Q: What chemical problem does this site pose for a binder? The target is a GyrI-like small molecule binding domain-containing protein from a Methanophagales archaeon, and the binder is an antibody Fv with a heavy chain (HC) and a light chain (LC).
Target sequence: MKLAESGEVKVKTTKPQEVAFAVHKGSYQKLGEVFGKLVQWMEENRYAIVGPSVTVCYNDPHTTPEEELVSECQFPVRKRR
Starting HC and LC sequences: VH: QVQLVQSGAEVKKPGSSVKVSCKASGGTYDYYLFSWVRQAPGQGLEWMGWIIPYNGKTNYAQKFQGRVIITADESSNTAYMELNSLKSEDTAVYYCAKAENYIILPSGSYIPGPLEIWGQGTMVTVSS VL: DIVLTQTPLSLPVSLGDQASISCRSSQSLLNSYGLTYLHWYLQKPGQSPKLLIYKVSNRASGVPDRFSGSGSGTDFTLKISRVEAEDLGVYFCSQSSQPGTLTFGAGTKLELK

Predicted structure:
Amino acid sequence: MKLAESGEVKVKTTKPQEVAFAVHKGSYQKLGEVFGKLVQWMEENRYAIVGPSVTVCYNDPHTTPEEELVSECQFPVRKRR
Amino acid sequence: QVQLVQSGAEVKKPGSSVKVSCKASGGTYDYYLFSWVRQAPGQGLEWMGWIIPYNGKTNYAQKFQGRVIITADESSNTAYMELNSLKSEDTAVYYCAKAENYIILPSGSYIPGPLEIWGQGTMVTVSS
Amino acid sequence: DIVLTQTPLSLPVSLGDQASISCRSSQSLLNSYGLTYLHWYLQKPGQSPKLLIYKVSNRASGVPDRFSGSGSGTDFTLKISRVEAEDLGVYFCSQSSQPGTLTFGAGTKLELK
């Protein structure tokens, strides 16, 4: 079956990228707050955000209790000075 | 320390265009944003648009869409604002200002940080 | 578009007074990261604007402790605990929380009675 006809799936290689990150246990509804704390930490430590935020989900939300969900919030960063 | 130095005052006729320059000197900050803000005599501050020099991304206030062109030269740390089809109500001081940070929301939208450094302003007078 | 409404537009004071300036937004300024990009600028006569307070309550470098910002959502306040002569000028609130726009309030002129 070709996927290009219904929605295109492509392959790319990404470069290594330094990230600022935090691991969150609990509801995905709290992720905004985690990213907000990351932004504040980066400002205090002179990191610039260089791309979109990324969430890494470590377990399946369909089979994992909400309080046991584990995710990692990342911003791609570069040190300013 | 970083300074923003703008080009000099200009007197223009209605219907013409003006291009104001803004050079950042002193230090260079990665991933910054230039914004243009104007102030008519005795009036408040009015945002016109911003540019991110390293990728050329721009955003313009709806009022100025189609009349303003903001450009930048990252290699010289200089931003430019061109306003076309000038009218007498465009008489104002034009400021450039620099946000040293911005964030990118999950939607992909850019959110500028505060305007931390301001240029000295450029008076543009439009009169017949 | 976001509208920022400042009150009062003119604030006559005596030196040493406490001053309070309100900024109300037509929409919440809380973004998806739980951050609020509401800032305050001071423009002294004949000068460019200067940043005073960023993200509601953070003082910019060199800004005296007598300046404080507070608020959330749509309602924000700038306070000056003891007005000094160097504080006179026009205060603007500004938001950059909503994508595609930067908005300024109309300004509040802090002036001697």
């Amino acid at each position: 079956m070709k996927l290009a006809e219904s929605g295109e799936v492509k392959v790319k290689t990404t470069k290594p990228q330094e990230v600022a990150f935090a691991v969150h246990k609990g509801s995905y509804q709290k992720l905004g707050e985690v990213f907000g704390k990351l932004v504040q930490w980066m400002e205090e430590n002179r990191y610039a955000i260089v791309g979109p935020s990324v969430t890494v989900c470590y377990n399946d939300p369909h089979t994992t209790p909400e309080e046991e969900l584990v995710s990692e919030c990342q911003f791609p960063v570069r040190k300013r000075r | 320390q970083v300074q923003l130095v703008q080009s000099g005052a200009e007197v223009k006729k209605p219907g013409s265009s003006v291009k104001v320059s803004c050079k950042a000197s002193g230090g260079t900050y990665d991933y910054y944003l230039f914004s243009w803000v104007r102030q008519a005599p005795g009036q408040g501050l009015e945002w016109m648009g911003w540019i991110i020099p390293y990728n050329g991304k721009t955003n313009y206030a709806q009022k100025f869409q189609g009349r303003v062109i903001i450009t930048a030269d990252e290699s010289s740390n200089t931003a430019y604002m061109e306003l076309n089809s000038l009218k007498s109500e465009d008489t104002a001081v034009y400021y450039c200002a620099k946000a040293e940070n911005y964030i990118i929301l999950p939607s992909g939208s850019y959110i500028p940080g505060p305007l931390e450094i301001w240029g000295q302003g450029t008076m543009v007078t439009v009169s017949s | 578009d976001i509208v920022l409404t400042q009150t009062p537009l003119s604030l006559p004071v005596s030196l040493g007074d406490q001053a309070s300036i309100s900024c109300r937004s037509s929409q919440s300024l809380l973004n998806s990261y739980g951050l609020t990009y509401l800032h305050w600028y001071l423009q002294k006569p004949g000068q460019s604007p200067k940043l005073l307070i960023y993200k509601v309550s953070n003082r910019a470098s060199g800004v005296p402790d007598r300046f404080s910002g507070s608020g959330s959502g749509t309602d924000f306040t700038l306070k000056i605990s003891r007005v000094e002569a160097e504080d006179l000028g026009v205060y603007f609130c500004s938001q950059s929380s909503q994508p595609g726009t930067l908005t300024f309030g109309a300004g509040t002129k802090l002036e001697l009675k």

A: The site is mixed. Target Arg46, Arg78 and Arg80 bring positive charge, Glu33 and Glu43 bring negative charge, and Phe35, Val39, Ile49, Val50 and Phe75 are greasy. A loop, Gly51-Pro52-Ser53, offers mostly backbone and one small hydroxyl. A binder has to bury the greasy part without stranding the charges. Structures and outcomes here are all computed, judged by how a model scores the interface; none is measured. Numbering runs sequentially along each chain.

Q: The first trial joins three substitutions: HC Y31I in CDR-H1, LC L35Y in CDR-L1 and LC K55H in CDR-L2. What do the old residues touch, and is this a worse binder than the reference, here the starting design?

A: The starting design has no pose the model trusts, so the old contacts are unknown. As for binding, yes, it is predicted to be worse, and the reference stays. The new side chains have no reliable placement either, so the contacts can't explain the result or divide the blame.

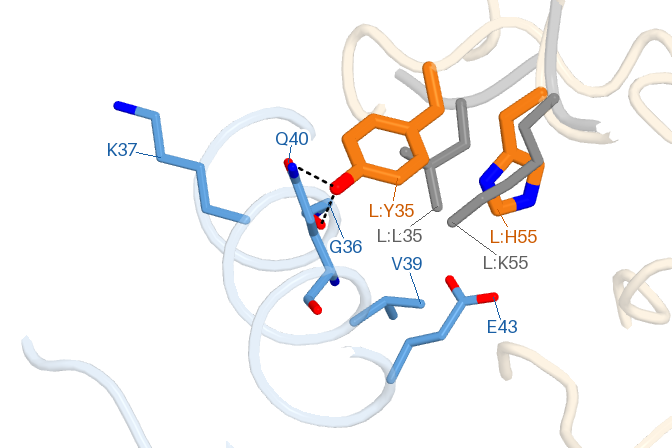
LC L35Y and K55H near target Gly36, Lys37, Val39, Gln40 and Glu43, with the old side chains gray, the new ones orange and the target blue. These views use one predicted model apiece and draw its polar contacts as dashes; the discussion ignores those that don't recur across predictions.

Q: Next is HC P106S alone, in CDR-H3. The old proline's contacts are equally uncertain. Does the variant represent an improvement in binding to the target?

A: Yes, a predicted improvement, and HC Ser106 joins the reference. A usable pose now appears, in which the backbone of Ser106 hydrogen-bonds to target Ser53. A likely reason is that proline has fewer backbone hydrogen-bonding options than serine.

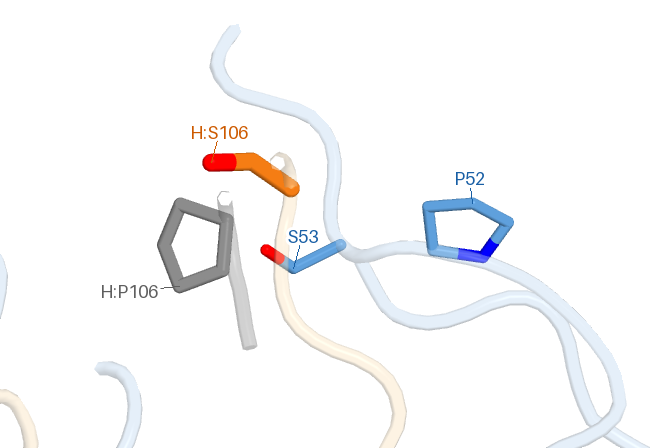
HC P106S beside target Pro52 and Ser53.

Q: Now HC S109N in CDR-H3 with LC T101I in CDR-L3. Neither old residue has a steady contact with the target. Before this pair goes on an order sheet, does it hurt binding?

A: No, the prediction is that it helps, and both substitutions are carried forward. Yet HC Asn109 and LC Ile101 make no steady target contact either. The contacts don't explain the gain, and nothing shows which change matters.

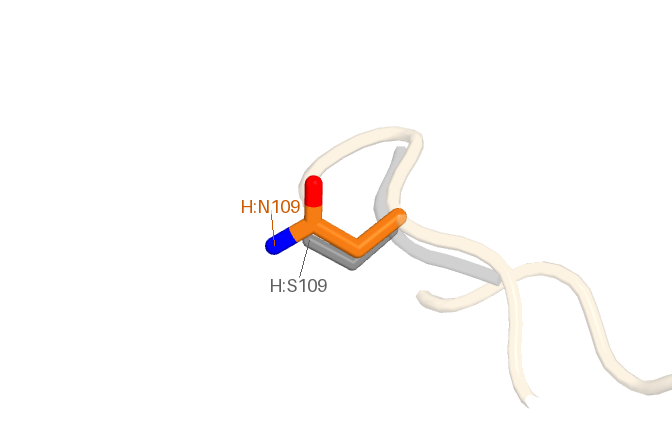
HC S109N, with no target residue close enough to be drawn.

Q: Three more come together: HC E116D, late in CDR-H3, and LC Q98E and P99T in CDR-L3. Again, none of the old residues holds the target steadily. If built, would this variant beat the reference?

A: Most likely, yes, according to the model. All three enter the reference. The new residues also lack steady target contacts, so any benefit would have to be indirect, and its source stays open.

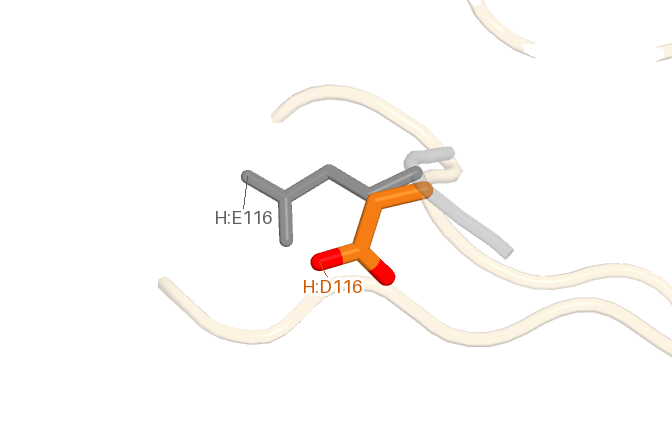
HC E116D, with no target residue close enough to be drawn.

Q: This trial pairs HC E100Y with HC L105D, both in CDR-H3. In the reference, HC Glu100 forms salt bridges with target Arg46 and Arg80, and its backbone hydrogen-bonds to Arg80. HC Leu105 only grazes target Pro52 and Ser53. Is the result a worse binder?

A: Yes, it is predicted to bind worse, so the reference is unchanged. HC Tyr100 keeps the backbone hydrogen bond and adds packing and a side-chain hydrogen bond, all with target Arg80, but both salt bridges vanish. HC Asp105 makes the same slight contact as leucine did. Nearby, HC Asn101 trades a hydrogen bond to target Arg80 for one to Glu43, and LC Tyr33 loses its hydrogen bond to target Ser53. Losing a negative charge between two arginines probably contributes, though the pairing prevents a firm assignment.

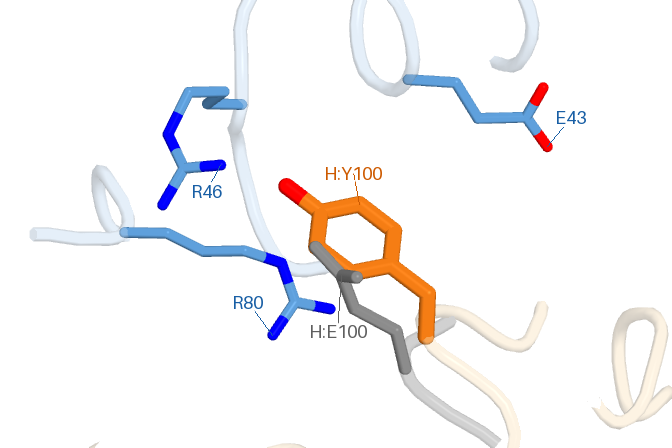
HC E100Y near target Glu43, Arg46 and Arg80.

Q: HC E100R changes that same position alone, replacing the glutamate that bridges target Arg46 and Arg80. Does it represent an improvement?

A: No, a large predicted regression, and HC Glu100 remains. The model no longer settles on a trustworthy pose, so there are no new contacts to read. The probable reason is charge: arginine puts a positive group where two target arginines already sit.

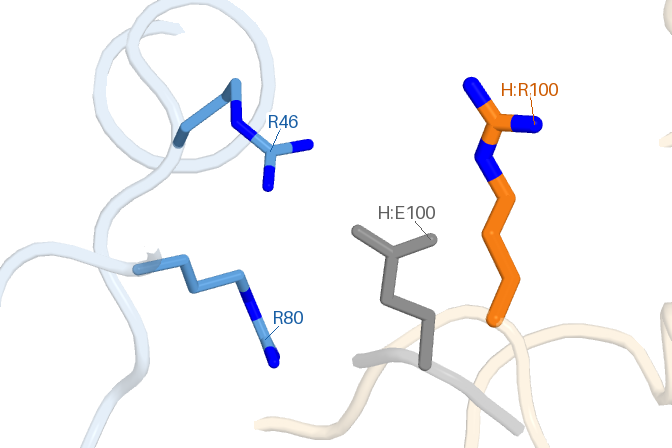
HC E100R laid onto the earlier design's pose, with target Arg46 and Arg80.

Q: HC Y102R in CDR-H3 now comes with LC Y33N in CDR-L1. HC Tyr102 has only a glancing contact with target Ile49. LC Tyr33 packs against target Phe35 and Phe75 and hydrogen-bonds to Ser53. Does the pair hurt binding?

A: Yes, predicted binding suffers badly, and neither is kept. No dependable pose remains for either new residue. Asparagine is small and polar, a poor substitute for an aromatic ring between two phenylalanines, but this trial can't separate that loss from the effect of HC Arg102.

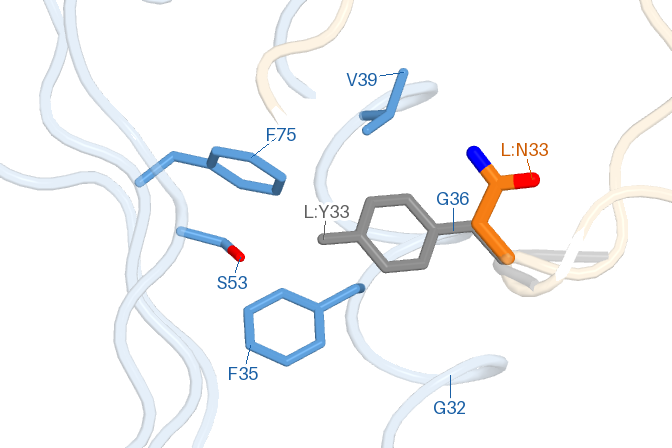
LC Y33N laid onto the earlier design's pose, with target Gly32, Phe35, Gly36, Val39, Ser53 and Phe75.

Q: Three HC substitutions follow: Y54F in CDR-H2, and Y102N and S106T in CDR-H3. Tyr54 packs on target Val50 and hydrogen-bonds to Arg78, Tyr102 just brushes Ile49, and the backbone of Ser106 hydrogen-bonds to Ser53. Would this variant beat the reference?

A: Probably not; the two are predicted to be about even, so the reference stands. HC Phe54 loses steady contact, and HC Asn102 still only brushes target Ile49. HC Thr106 keeps the backbone hydrogen bond and adds side-chain ones to target Ser53, as its hydroxyl allows. Elsewhere, HC Asp30 gains a salt bridge with target Arg78, HC Tyr31 packs on Arg80, and LC Tyr54 hydrogen-bonds to Glu43. Against that, HC Glu100 loses its bridge to target Arg46 and its backbone bond to Arg80, and HC Asn101 stops packing on Glu43. Gains and losses may simply offset.

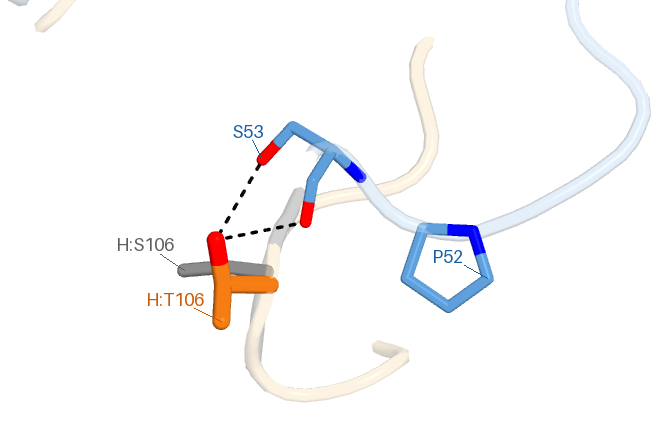
HC S106T beside target Pro52 and Ser53.

Q: LC Y33F removes only the hydroxyl from the tyrosine that packs on target Phe35 and Phe75 and hydrogen-bonds to Ser53. Is it a worse binder than the reference?

A: No, it is predicted to bind about the same, and tyrosine stays in the reference. LC Phe33 still packs on target Phe35 and Phe75, and now on Val39 too, while the hydrogen bond to Ser53 goes. The ring seems to matter more here than the hydroxyl.

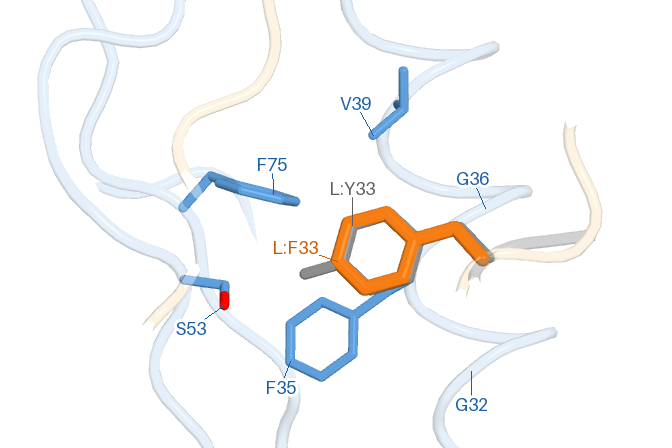
LC Y33F near target Gly32, Phe35, Gly36, Val39, Ser53 and Phe75.

Q: Next, HC Y31V and Y32L in CDR-H1 join LC L35G in CDR-L1. HC Tyr31 packs on target Ala48, Val50 and Arg78 and hydrogen-bonds to Arg78. HC Tyr32 lightly meets Arg80. LC Leu35 packs on target Gly36, Val39 and Gln40. Is this an improvement?

A: No, a severe regression by prediction, and all three are dropped. The new residues have no reliable pose. Each replacement is smaller or less polar than the original, so lost packing and hydrogen bonding are plausible causes, but the trial can't say which position dominates.

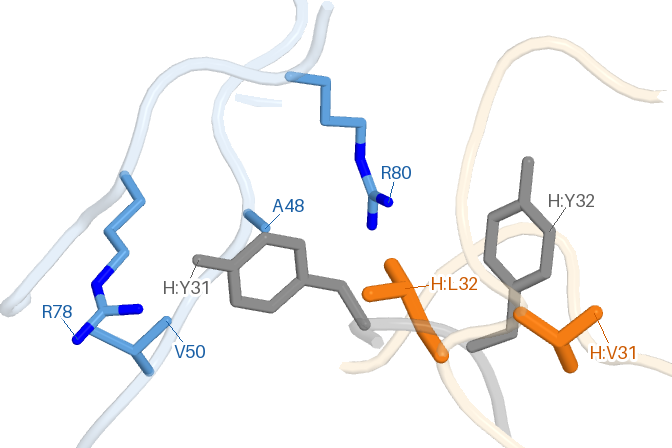
HC Y31V and Y32L laid onto the earlier design's pose, with target Ala48, Val50, Arg78 and Arg80.

Q: HC Y102F and L105I are now combined with LC Y33N. The HC residues touch the target only slightly, Tyr102 at Ile49 and Leu105 at Pro52 and Ser53, while LC Tyr33 has its aromatic packing and its hydrogen bond to Ser53. Does this hurt binding?

A: Yes, by a wide margin in the predictions, and the reference holds. No trustworthy pose survives. The HC changes are conservative, so losing the LC ring is the likelier culprit, though not an isolated one.

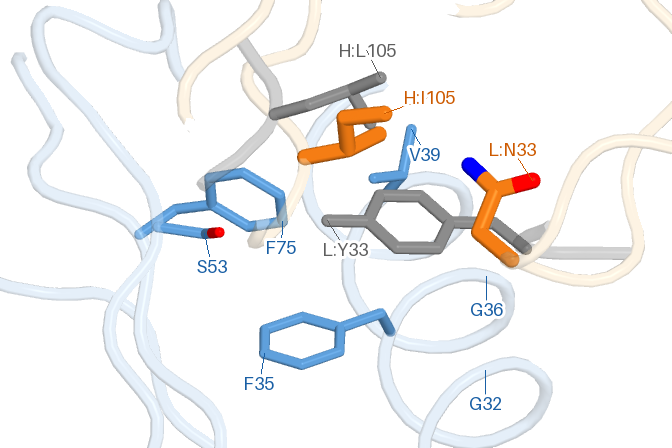
LC Y33N and HC L105I, with target Gly32, Phe35, Gly36, Val39, Ser53 and Phe75.

Q: HC Y102W and S106Y go in together. Tyr102 has its faint contact with target Ile49, and Ser106 its backbone hydrogen bond to Ser53. Would the variant beat the reference?

A: Probably not; it is expected to fall far short, and neither is adopted. The model can't place the new residues with confidence. Both side chains grow, so crowding is a reasonable suspicion, but the two effects can't be separated.

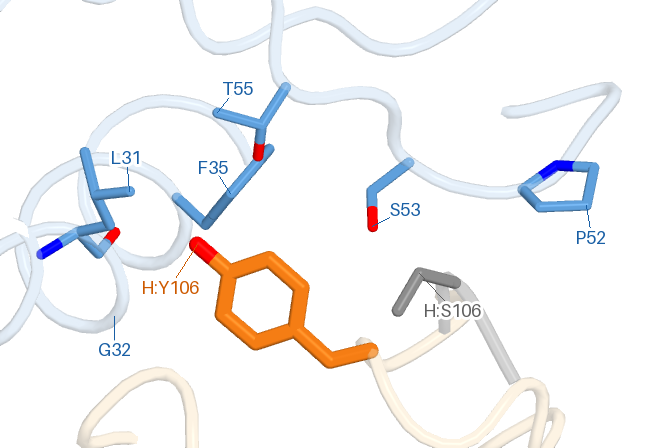
HC S106Y laid onto the earlier design's pose, with target Leu31, Gly32, Phe35, Pro52, Ser53 and Thr55.

Q: HC Y31W stands alone. The old tyrosine packs on target Ala48, Val50 and Arg78 and hydrogen-bonds to Arg78. Is the variant a worse binder?

A: Yes, it is predicted to bind far worse, so HC Tyr31 stays. No confident contacts remain to compare. Tryptophan is aromatic but bulkier and lacks the phenol hydroxyl, so an aromatic ring alone appears not to be enough here.

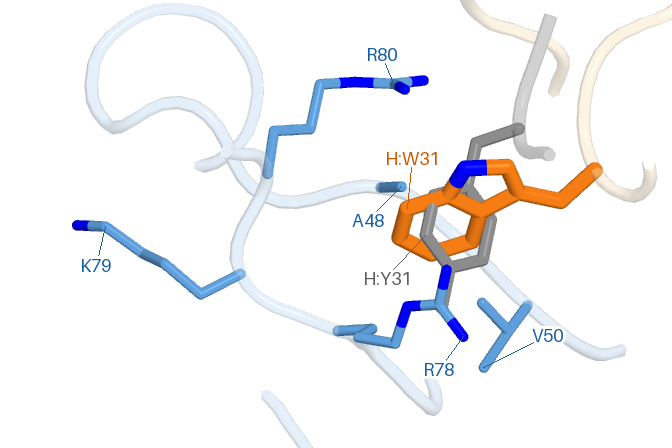
HC Y31W near target Ala48, Val50, Arg78, Lys79 and Arg80.

Q: HC S106P and LC E98Q restore two starting residues. HC Ser106 has the backbone hydrogen bond to target Ser53; LC Glu98 has no steady target contact. Does the variant represent an improvement?

A: No, a large predicted regression, and the reference keeps serine and glutamate. HC Pro106 merely grazes target Ser53, its hydrogen bond gone, and LC Gln98 still lacks steady contact. HC Asn101 loses its packing on target Glu43 and its hydrogen bond to Arg80, while HC Ile103 swaps packing on Phe75 for packing on Ile49. Proline's limited backbone hydrogen bonding fits the loss, but the LC change can't be excluded.

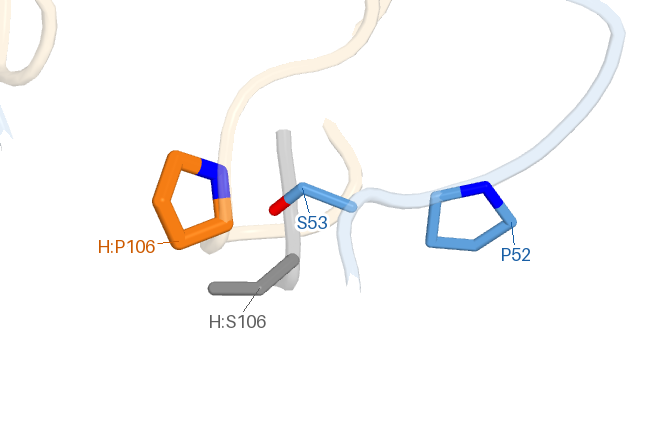
HC S106P beside target Pro52 and Ser53.

Q: HC Y54I replaces the CDR-H2 tyrosine that packs on target Val50 and hydrogen-bonds to Arg78. Does it hurt binding?

A: Yes, predicted binding suffers greatly, and tyrosine remains. The pose is no longer reliable. Isoleucine can't make the side-chain hydrogen bond, but HC Phe54 can't either, and it sat in a variant that held even. The contacts leave this result only partly explained.

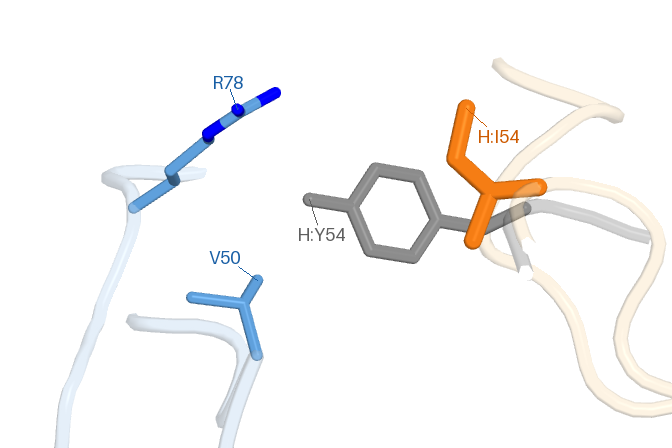
HC Y54I laid onto the earlier design's pose, with target Val50 and Arg78.

Q: HC Y31R is paired with LC S32D, both in first CDR loops. HC Tyr31 packs on target Ala48, Val50 and Arg78 and hydrogen-bonds to Arg78, while LC Ser32 barely meets Gly32. If built, would this beat the reference?

A: Probably not; it is predicted to fall well short, and both are rejected. Neither new residue has a dependable pose. HC Arg31 would bring positive charge close to target Arg78, a likely source of repulsion, though the part played by LC Asp32 is unknown.

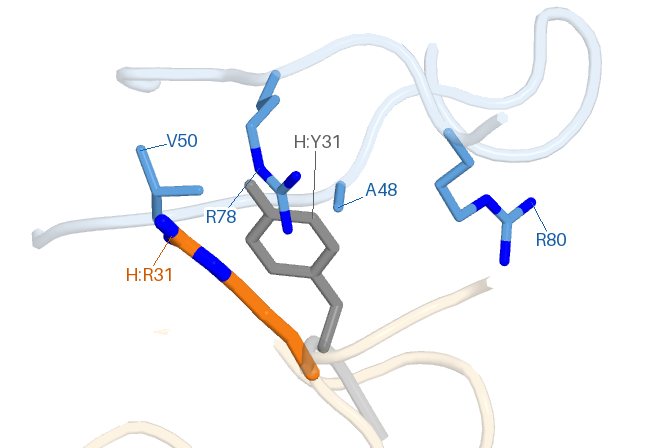
HC Y31R near target Ala48, Val50, Arg78 and Arg80.

Q: LC Y33R tests the light-chain tyrosine alone, the one packed on target Phe35 and Phe75 with a hydrogen bond to Ser53. Is it a worse binder?

A: Yes, far worse by prediction, and the tyrosine stays. No confident pose is left. A charged, non-aromatic side chain probably suits this greasy pocket edge poorly.

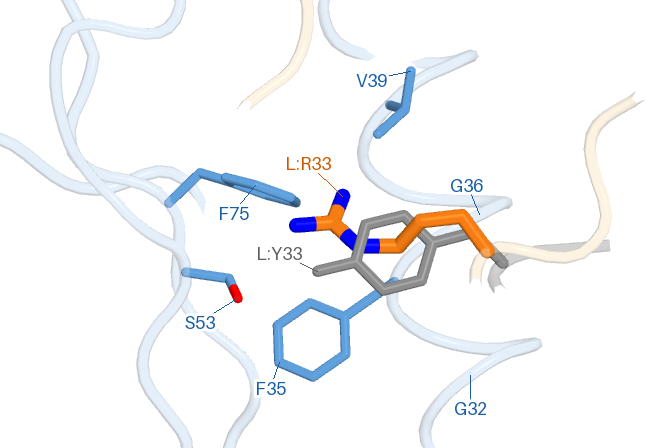
LC Y33R laid onto the earlier design's pose, with target Gly32, Phe35, Gly36, Val39, Ser53 and Phe75.

Q: HC Y54S also acts alone, at the tyrosine that packs on target Val50 and hydrogen-bonds to Arg78. Does it improve binding?

A: No; predicted binding is neither better nor worse, and the reference keeps tyrosine. HC Ser54 makes no steady contact, so the tyrosine's own contacts appear dispensable. Why isoleucine fares so much worse than serine is not clear from the contacts.

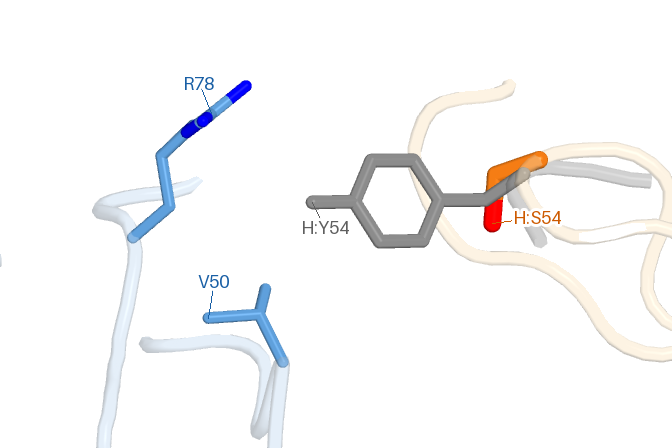
HC Y54S near target Val50 and Arg78.

Q: Which design is the overall best, then?

A: It is the reference formed by HC P106S, then HC S109N with LC T101I, then HC E116D with LC Q98E and P99T. It is predicted to bind far better than the starting design, through an interface modelled with moderate confidence.
Final HC and LC sequences: VH: QVQLVQSGAEVKKPGSSVKVSCKASGGTYDYYLFSWVRQAPGQGLEWMGWIIPYNGKTNYAQKFQGRVIITADESSNTAYMELNSLKSEDTAVYYCAKAENYIILSSGNYIPGPLDIWGQGTMVTVSS VL: DIVLTQTPLSLPVSLGDQASISCRSSQSLLNSYGLTYLHWYLQKPGQSPKLLIYKVSNRASGVPDRFSGSGSGTDFTLKISRVEAEDLGVYFCSQSSETGILTFGAGTKLELK

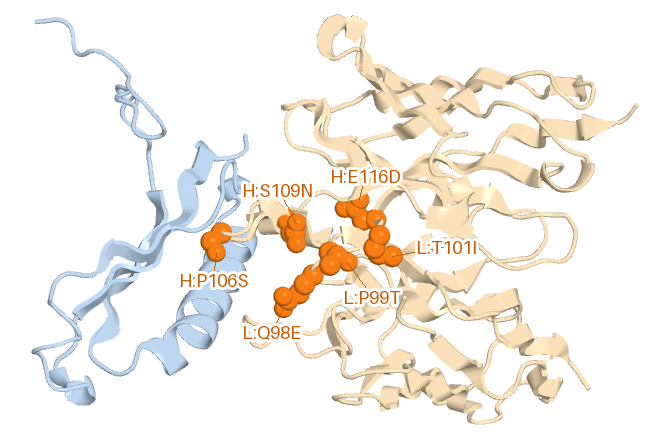
The whole final complex, with the target pale blue, the binder pale orange and the side chains that differ from the start shown as orange spheres.

Q: What does this target want from a binder?

A: The predictions favor matching each patch in kind. Opposite target Arg46 and Arg80, keep a negative side chain at HC 100; arginine there is strongly disfavored. Against target Phe35 and Phe75, keep an aromatic ring at LC 33: phenylalanine does as well as tyrosine, arginine fails, and asparagine fails in both combinations that carry it.

At HC 31, keep tyrosine, which pairs packing with a hydrogen bond to target Arg78. Tryptophan fails alone, and valine and arginine fail in company. At HC 106, favor a small residue whose backbone can bond to target Ser53. Serine beats proline, threonine is tolerated in a combination, and tyrosine is doubtful.

HC 54 is more forgiving, accepting serine, but avoid isoleucine. The model also shows HC Ile103 and Ile104 covering target Val39, Phe75, Ile49 and Val50, LC Leu35 packing near Val39, and LC Lys55 pairing with Glu43. The isoleucines are never varied, and the two LC positions change only in losing combinations, so their importance is inferred. Finally, the helpful changes at HC 109 and 116 and LC 98, 99 and 101 lack steady target contacts, so they offer no clear chemical rule.